# Side-chain preferences of a minibinder against a DUF924 protein

The target is a DUF924 domain-containing protein from Vibrionaceae.

Target sequence: MDYIEVLDFWFGDAEVPSPNEEVKALWFESADNADNTIRDRFLPHVSMAGEGKLSQWLSSPEGALAHIILLDQFSRNIYRGLSAAFRYDDFALALCKRGMASAQDMQLAPVQRAFFYMPLQHSEYLEDQEESLFRFSQLCDEVAENEEAGLFENFYRHARSHYDVVKRFGRFPHRNAALGRLSTEDELQWLADGGARFKQ

Starting minibinder sequence: GESDEEAEEREYKRERLETFIELLHKQIAPTKALIKKYGALVAAGPKGVSAAQAADNKLEYKNYKKSLPLVKKNLKNAKKNLKKYQ

Structure prediction before any mutation:
């Protein structure tokens, strides 16, 4: 089982990650065929990652990234609408923080770093949301003169949207139904008014 | 003059940089506290902790001591960049 397969799928080319429109559609659009493809090809990978059986991947920046993508991204594709979509969020977050502490993230391309940091954006802790804003703002500044600058401003806007929700409610109200959590009146009103569901 | 689209972009970048500056300011006191914590752990030496924990304490101390000047440098640079969009 090889982490390169995960990266080739998610970025189009693991060695030269250059997202085309099809890859961007994979990241930003919800599609049943993409979810089915990920489930058919990568469900065993996600299961092994969640059970701690892919720890050998964590010795390299690319392996750590692939492990994070399995836990944070592929889980959301495979288990869309279910609480299981969020089951590995704490594990992915721990790997993100561990990789940042050892500078694994800084050895990756900027587009790979965006997904390395994505577990921060999915945390219900305000401190992690602040770190998310910090990291995505830093990426924007690093790529400001590149043709792909607009992509990273879009990543930052998504990070800001997540931050605003956690800052307001202390959690993501769109997860309440799937997690069996009772919504507050304020959360119900916000959801009824079309509050962000982040494709879940 | 400046178009509506240009004004929106300037406002967006100003807001992003202001947020970044706020987050950088928030890092100063916690970073100083971590330098003090790990400095004390390193000064106490390796007794009573595993070899792995002692190595981690030294690495954390080194990393936080380096990070405070970087936070201050990033703050200075972010404030300079913010002037472009005011």
């Amino acid at each position: 089982m090889d982490y390169i397969e995960v990266l080739d799928f998610w970025f189009g080319d693991a060695e030269v990650p250059s997202p085309n429109e099809e890859v961007k559609a994979l990241w930003f659009e919800s599609a049943d065929n993409a979810d089915n493809t990920i489930r058919d090809r990568f469900l065993p990978h996600v299961s092994m990652a969640g059970e701690g059986k892919l720890s050998q991947w964590l010795s390299s920046p690319e392996g750590a990234l692939a492990h994070i993508i399995l836990l944070d991204q592929f889980s959301r594709n495979i288990y869309r609408g279910l609480s299981a979509a969020f089951r590995y969020d704490d594990f992915a977050l721990a790997l993100c923080k561990r990789g940042m502490a050892s500078a694994q993230d800084m050895q990756l391309a900027p587009v790979q770093r965006a997904f390395f940091y994505m577990p921060l954006q999915h945390s219900e802790y305000l401190e992690d949301q602040e770190e998310s804003l910090f990291r995505f703002s830093q990426l924007c500044d690093e790529v400001a003169e590149n043709e792909e600058a607009g992509l990273f401003e879009n990543f930052y806007r998504h990070a800001r949207s997540h931050y605003d929700v956690v800052k307001r409610f202390g959690r993501f109200p769109h997860r309440n139904a799937a997690l069996g959590r009772l919504s507050t009146e304020d959360e119900l009103q916000w959801l009824a008014d079309g509050g962000a569901r982040f494709k879940q | 003059g400046e178009s509506d689209e240009e004004a929106e972009e300037r406002e967006y970048k100003r807001e992003r940089l202001e947020t970044f500056i706020e987050l950088l300011h928030k890092q100063i006191a916690p970073t100083k506290a971590l330098i003090k914590k790990y400095g004390a752990l390193v000064a106490a030496g390796p007794k009573g902790v595993s070899a792995a924990q002692a190595a981690d304490n030294k690495l954390e101390y080194k990393n936080y001591k380096k990070s405070l000047p970087l936070v201050k440098k990033n703050l200075k640079n972010a404030k300079k960049n913010l002037k472009k969009y005011q």

Every structure described here is a prediction, and every change in binding is computed from those structures rather than measured.

## Nonpolar contacts along the first helix

The first candidate changes binder Tyr12 to Lys. The tyrosine, on the first helix, lies against target Glu153, Tyr156 and Arg157 and forms a hydrogen bond with Glu153. The modelled interaction becomes much weaker than that of the starting design, which remains the baseline. The binder can no longer be placed reliably, probably because a flexible, charged chain cannot replace the broad face of a ring.

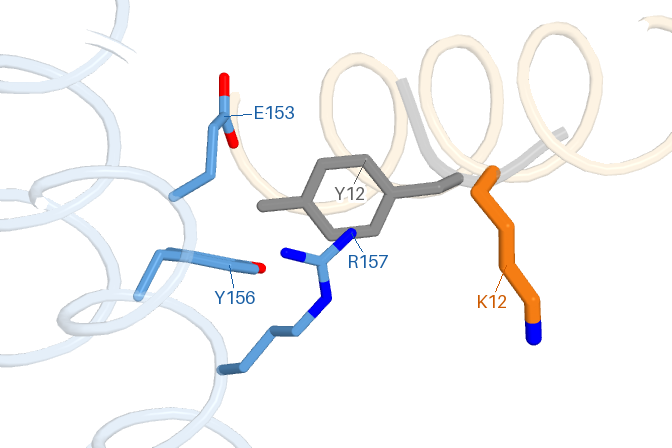
Tyr12 to Lys, overlaid on the earlier pose beside target Glu153, Tyr156 and Arg157, with the old side chain gray, the new one orange and target residues blue. Here and below, any dashes link polar atoms that lie close in one sampled model; the discussion ignores those that don't recur across predictions.

Farther along the helix, binder Leu24 rests on target Phe134. Mutating Leu24 to Phe greatly weakens the modelled interaction. No dependable binding geometry emerges, which suggests that the larger, stiffer side chain is hard to accommodate here.

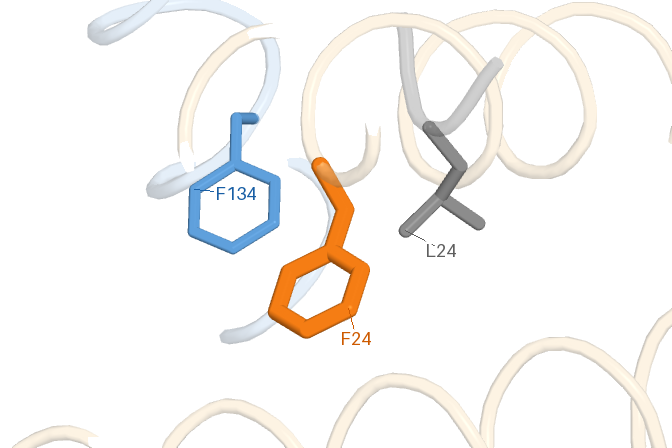
Leu24 to Phe, shown with target Phe134.

The next candidate changes Tyr12 to Phe, removing the hydroxyl that bonds to target Glu153 from the ring that meets Glu153, Tyr156 and Arg157. The modelled interaction gets stronger, and Phe12 enters the baseline. The ring retains all three neighbours, so packing appears to matter more than the hydrogen bond. The contacts do not explain the gain itself, since binder Arg16 also loses its salt bridge to Glu153, and binder Glu9 now brings a like charge near that residue.

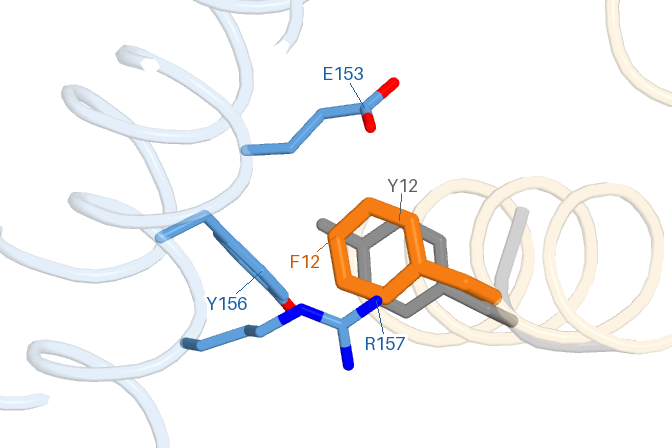
Tyr12 to Phe, with target Glu153, Tyr156 and Arg157.

Binder Leu23 sits against target Glu130 and Leu133 in this baseline. With the mutation of Leu23 to Val, the modelled interaction is far weaker. The binder's placement becomes uncertain. Valine may be too short to reach the same surface, and its branching next to the backbone is less suited to a helix.

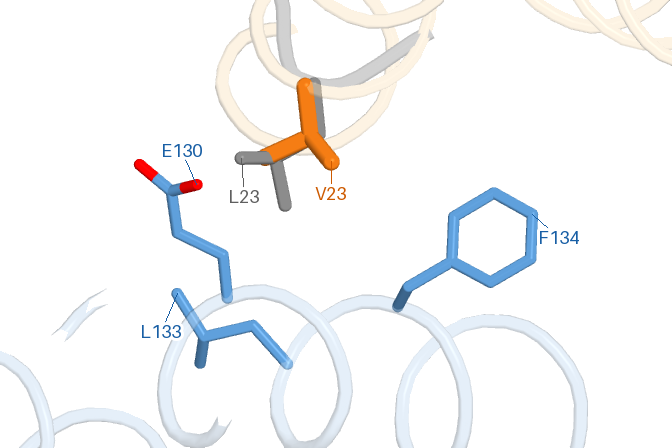
Leu23 to Val, overlaid on the earlier pose with target Glu130, Leu133 and Phe134.

## The target surface from Phe134 to Asp141

On the binder's second helix, Asn74 has no consistent contact with the target. Changing Asn74 to Trp makes the modelled interaction much weaker, and the baseline is unchanged. The indole does reach target Phe134, so the contact alone does not account for the loss. One possibility is crowding, since binder Leu24 already leans on the same ring.

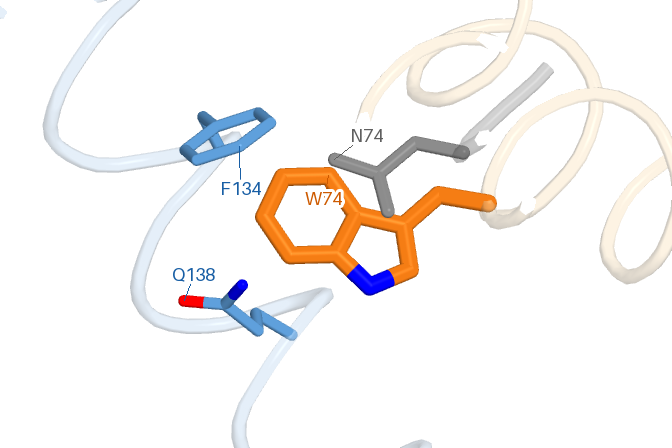
Asn74 to Trp, with target Phe134 and Gln138.

The following candidate changes Arg16 to Ile on the first helix. The arginine forms hydrogen bonds with the side chain and backbone of target Ser137, makes a salt bridge with Asp141, and lies along Ser137, Cys140 and Tyr156. The modelled interaction weakens sharply. No convincing complex is predicted, plausibly because isoleucine supplies neither the charge nor the side-chain hydrogen bonds.

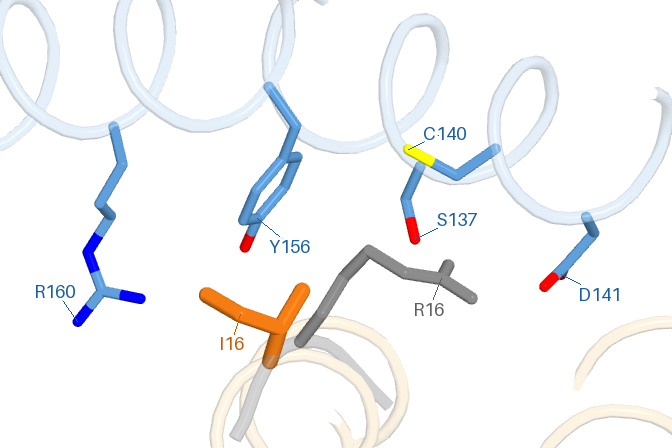
Arg16 to Ile, overlaid on the earlier pose with target Ser137, Cys140, Asp141, Tyr156 and Arg160.

Mutating Arg16 to Leu exchanges the same partner of target Ser137 and Asp141 for a differently branched nonpolar residue. The result is again a much weaker modelled interaction, with no reliable placement, and Arg16 stays. Because leucine fits helices well, the two losses together point to the arginine's reach and polar head more than to helix stability.

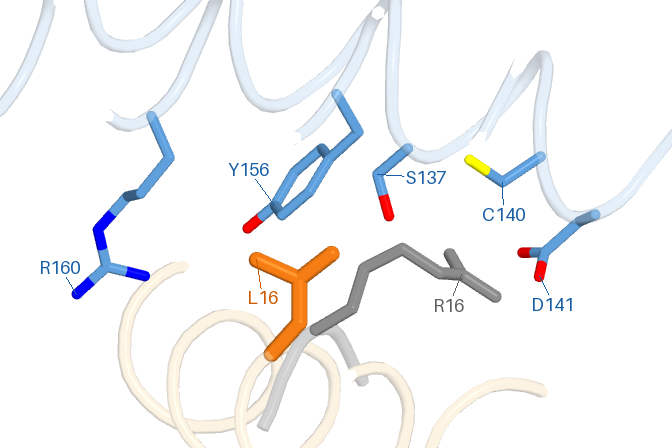
Arg16 to Leu, overlaid on the earlier pose with target Ser137, Cys140, Asp141, Tyr156 and Arg160.

## The second helix and target Ala101

Binder Glu60, on the second helix, has no regular partner on the target. When the candidate changes Glu60 to Leu, the modelled interaction strengthens, and Leu60 joins Phe12 in the baseline. The leucine settles against target Ala101. It probably extends the interface by covering the alanine's methyl group, which a carboxylate could do only at the cost of shedding water.

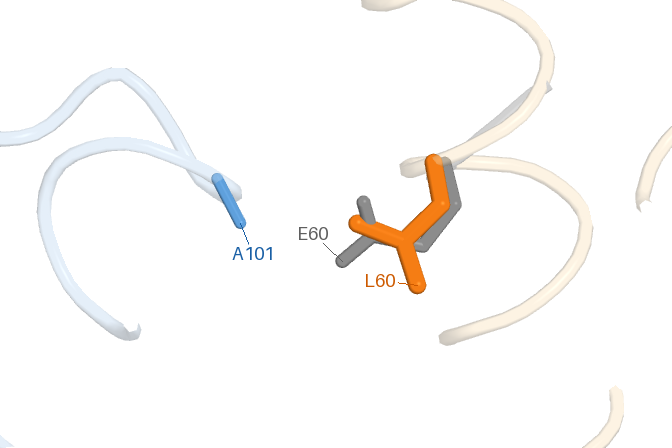
Glu60 to Leu beside target Ala101, with the old binder overlaid on the new pose.

One turn away, binder Asn63 forms a hydrogen bond with the backbone of target Ala101. Shortening Asn63 to Ala gives a weaker modelled interaction, so the asparagine is retained. Alanine makes no lasting contact, and the missing hydrogen bond is the likely cost.

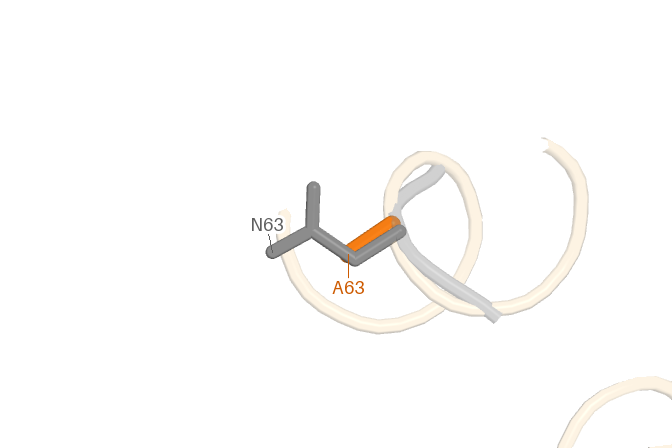
Asn63 to Ala, with the old binder overlaid on the new pose and no target residue near enough to draw.

## The first helix around target Phe134 and Tyr156

The mutation of Leu24 to Phe is now made in the baseline carrying Phe12 and Leu60, where Leu24 still touches target Phe134. The modelled interaction gets weaker. Here the new ring does lie on Phe134, but binder Leu23 loses the contact it has with that residue in this baseline. Extra bulk at position 24 seems to come at a neighbour's expense.

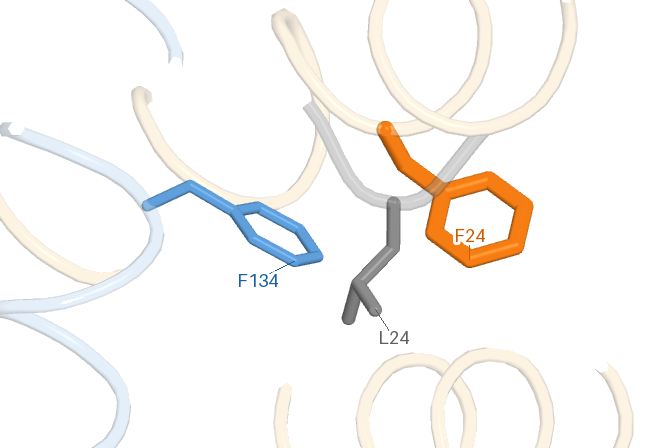
Leu24 to Phe, drawn beside target Phe134.

A double mutation changes Phe12 to Arg and Leu23 to Phe. In the baseline, Phe12 covers target Glu153, Tyr156 and Arg157, while Leu23 meets target Glu130, Leu133 and Phe134. The modelled interaction is much weaker, and the binder finds no well-defined position. Arginine may be repelled by Arg157, and phenylalanine may be too large for the leucine's site, but the two effects cannot be separated.

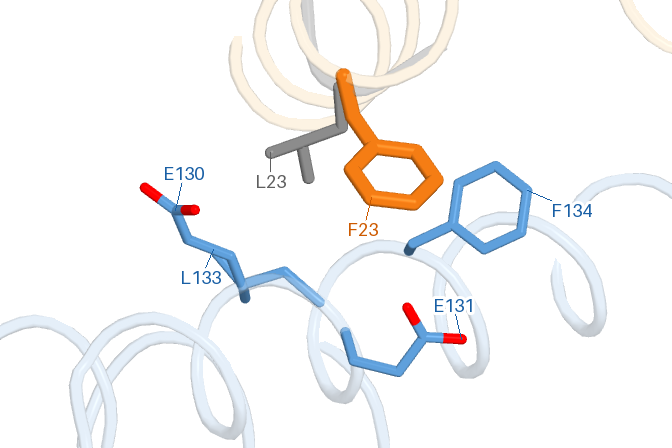
Leu23 to Phe, overlaid on the earlier pose with target Glu130, Glu131, Leu133 and Phe134.

Binder Gln27 also rests against target Phe134, and the next candidate changes Gln27 to Trp. This weakens the modelled interaction, leaving the baseline as it was. The tryptophan spreads across target Glu130, Glu131 and Phe134. Covering two acidic side chains with a mostly nonpolar ring may cost more than the wider contact returns.

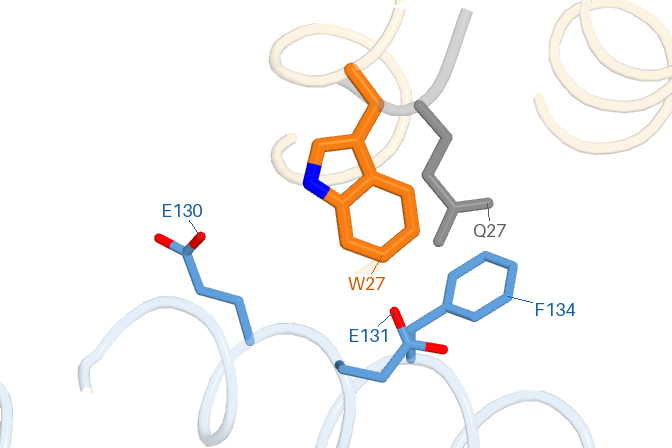
Gln27 to Trp, with target Glu130, Glu131 and Phe134.

## The Ala101 backbone and the Phe134 ring

Changing binder Asn63 to Gln adds one methylene group to the side chain that bonds to the backbone of target Ala101. A weaker modelled interaction follows, and Asn63 is kept. The glutamine holds no stable contact, and binder Gln27 loses its packing against target Phe134. The backbone hydrogen bond apparently depends on side-chain length as well as on the amide.

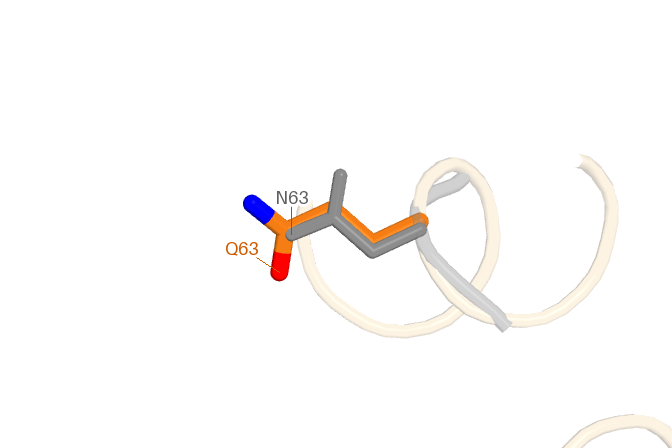
Asn63 to Gln, with the old binder overlaid on the new pose and no target residue within drawing distance.

Another candidate pairs Leu24 to Ser with Asn74 to Trp. Beforehand, Leu24 lies on target Phe134 and Asn74 only grazes target Gln138. The modelled interaction becomes much stronger, and both mutations pass into the baseline.

Trp74 now packs against Phe134 and Gln138, while Ser24 scarcely reaches Phe134. Elsewhere, binder Gln27 gains a hydrogen bond to target Glu131, binder Asp56 a salt bridge to target Arg98, and binder Asn63 a hydrogen bond to the backbone of target Ser102. Since Trp74 was unfavourable with Leu24 present, the small serine plausibly makes room for the indole. This remains an inference, because Ser24 is not tested alone and the earlier tryptophan candidate lacked Leu60.

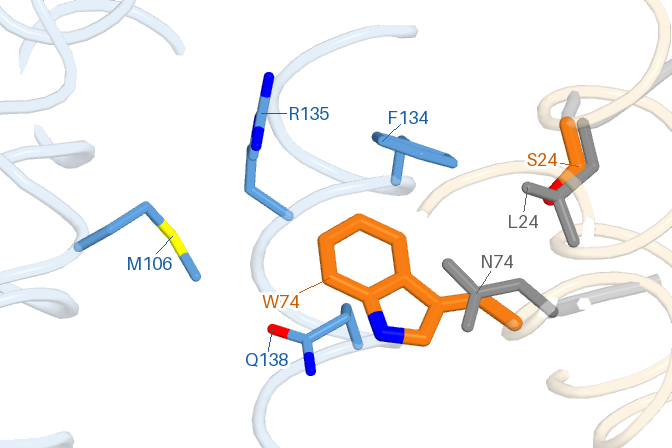
Leu24 to Ser and Asn74 to Trp, with target Met106, Phe134, Arg135 and Gln138.

In this baseline, binder Asn63 bonds to the backbones of target Ala101 and Ser102 and also packs against Ser102. Mutating Asn63 to Ala here makes the modelled interaction weaker, and the mutation is not kept. Alanine only brushes Ala101, and the salt bridge between binder Asp56 and target Arg98 disappears. The asparagine may therefore help hold this stretch of the second helix in place.

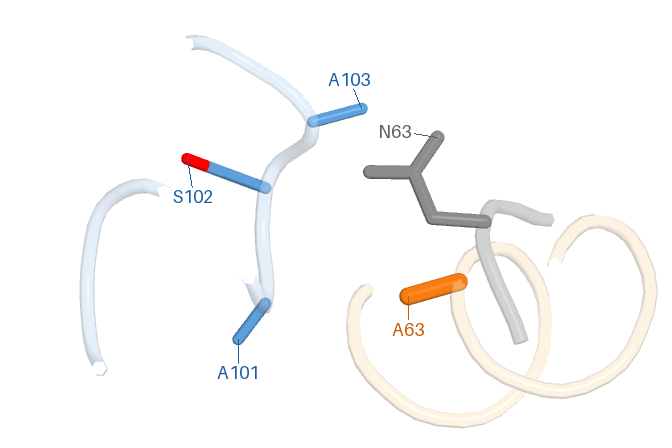
Asn63 to Ala, with target Ala101, Ser102 and Ala103.

## The interface as a whole

The best design carries Tyr12 to Phe, Leu24 to Ser, Glu60 to Leu and Asn74 to Trp. Its interface is predicted with confidence, and its modelled interaction is much stronger than that of the starting design.

Final minibinder sequence: GESDEEAEEREFKRERLETFIELSHKQIAPTKALIKKYGALVAAGPKGVSAAQAADNKLLYKNYKKSLPLVKKWLKNAKKNLKKYQ

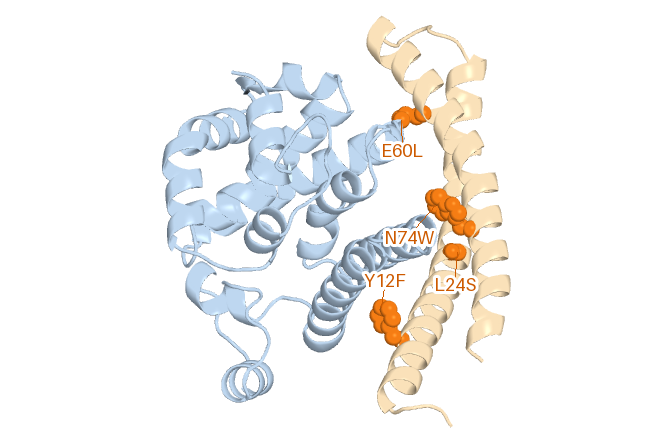
The whole final complex, with the target pale blue, the binder pale orange and the side chains that differ from the start as orange spheres.

On the binder's first helix, the predictions favour phenylalanine at position 12 against target Glu153, Tyr156 and Arg157, arginine at 16 for target Ser137 and Asp141, and leucine at 23 near target Leu133. Target Phe134 is the centre of a cluster formed by binder Phe20, Leu23, Gln27 and Trp74, with the tryptophan favoured when paired with a small serine at 24. Binder Thr19 and Lys26 add polar contacts to target Arg160 and Glu130, respectively, although neither is varied. On the second helix, the predictions favour a nonpolar leucine at 60 over target Ala101 and the short amide of asparagine at 63 for the adjoining backbone.

The predictions disfavour a positively charged chain at 12, aliphatic replacements at 16, valine at 23, and either alanine or glutamine at 63. They also disfavour simply adding bulk around target Phe134, whether as phenylalanine at 24, tryptophan at 27, or tryptophan at 74 while Leu24 remains. This surface appears to reward a large ring only where neighbouring side chains leave it room.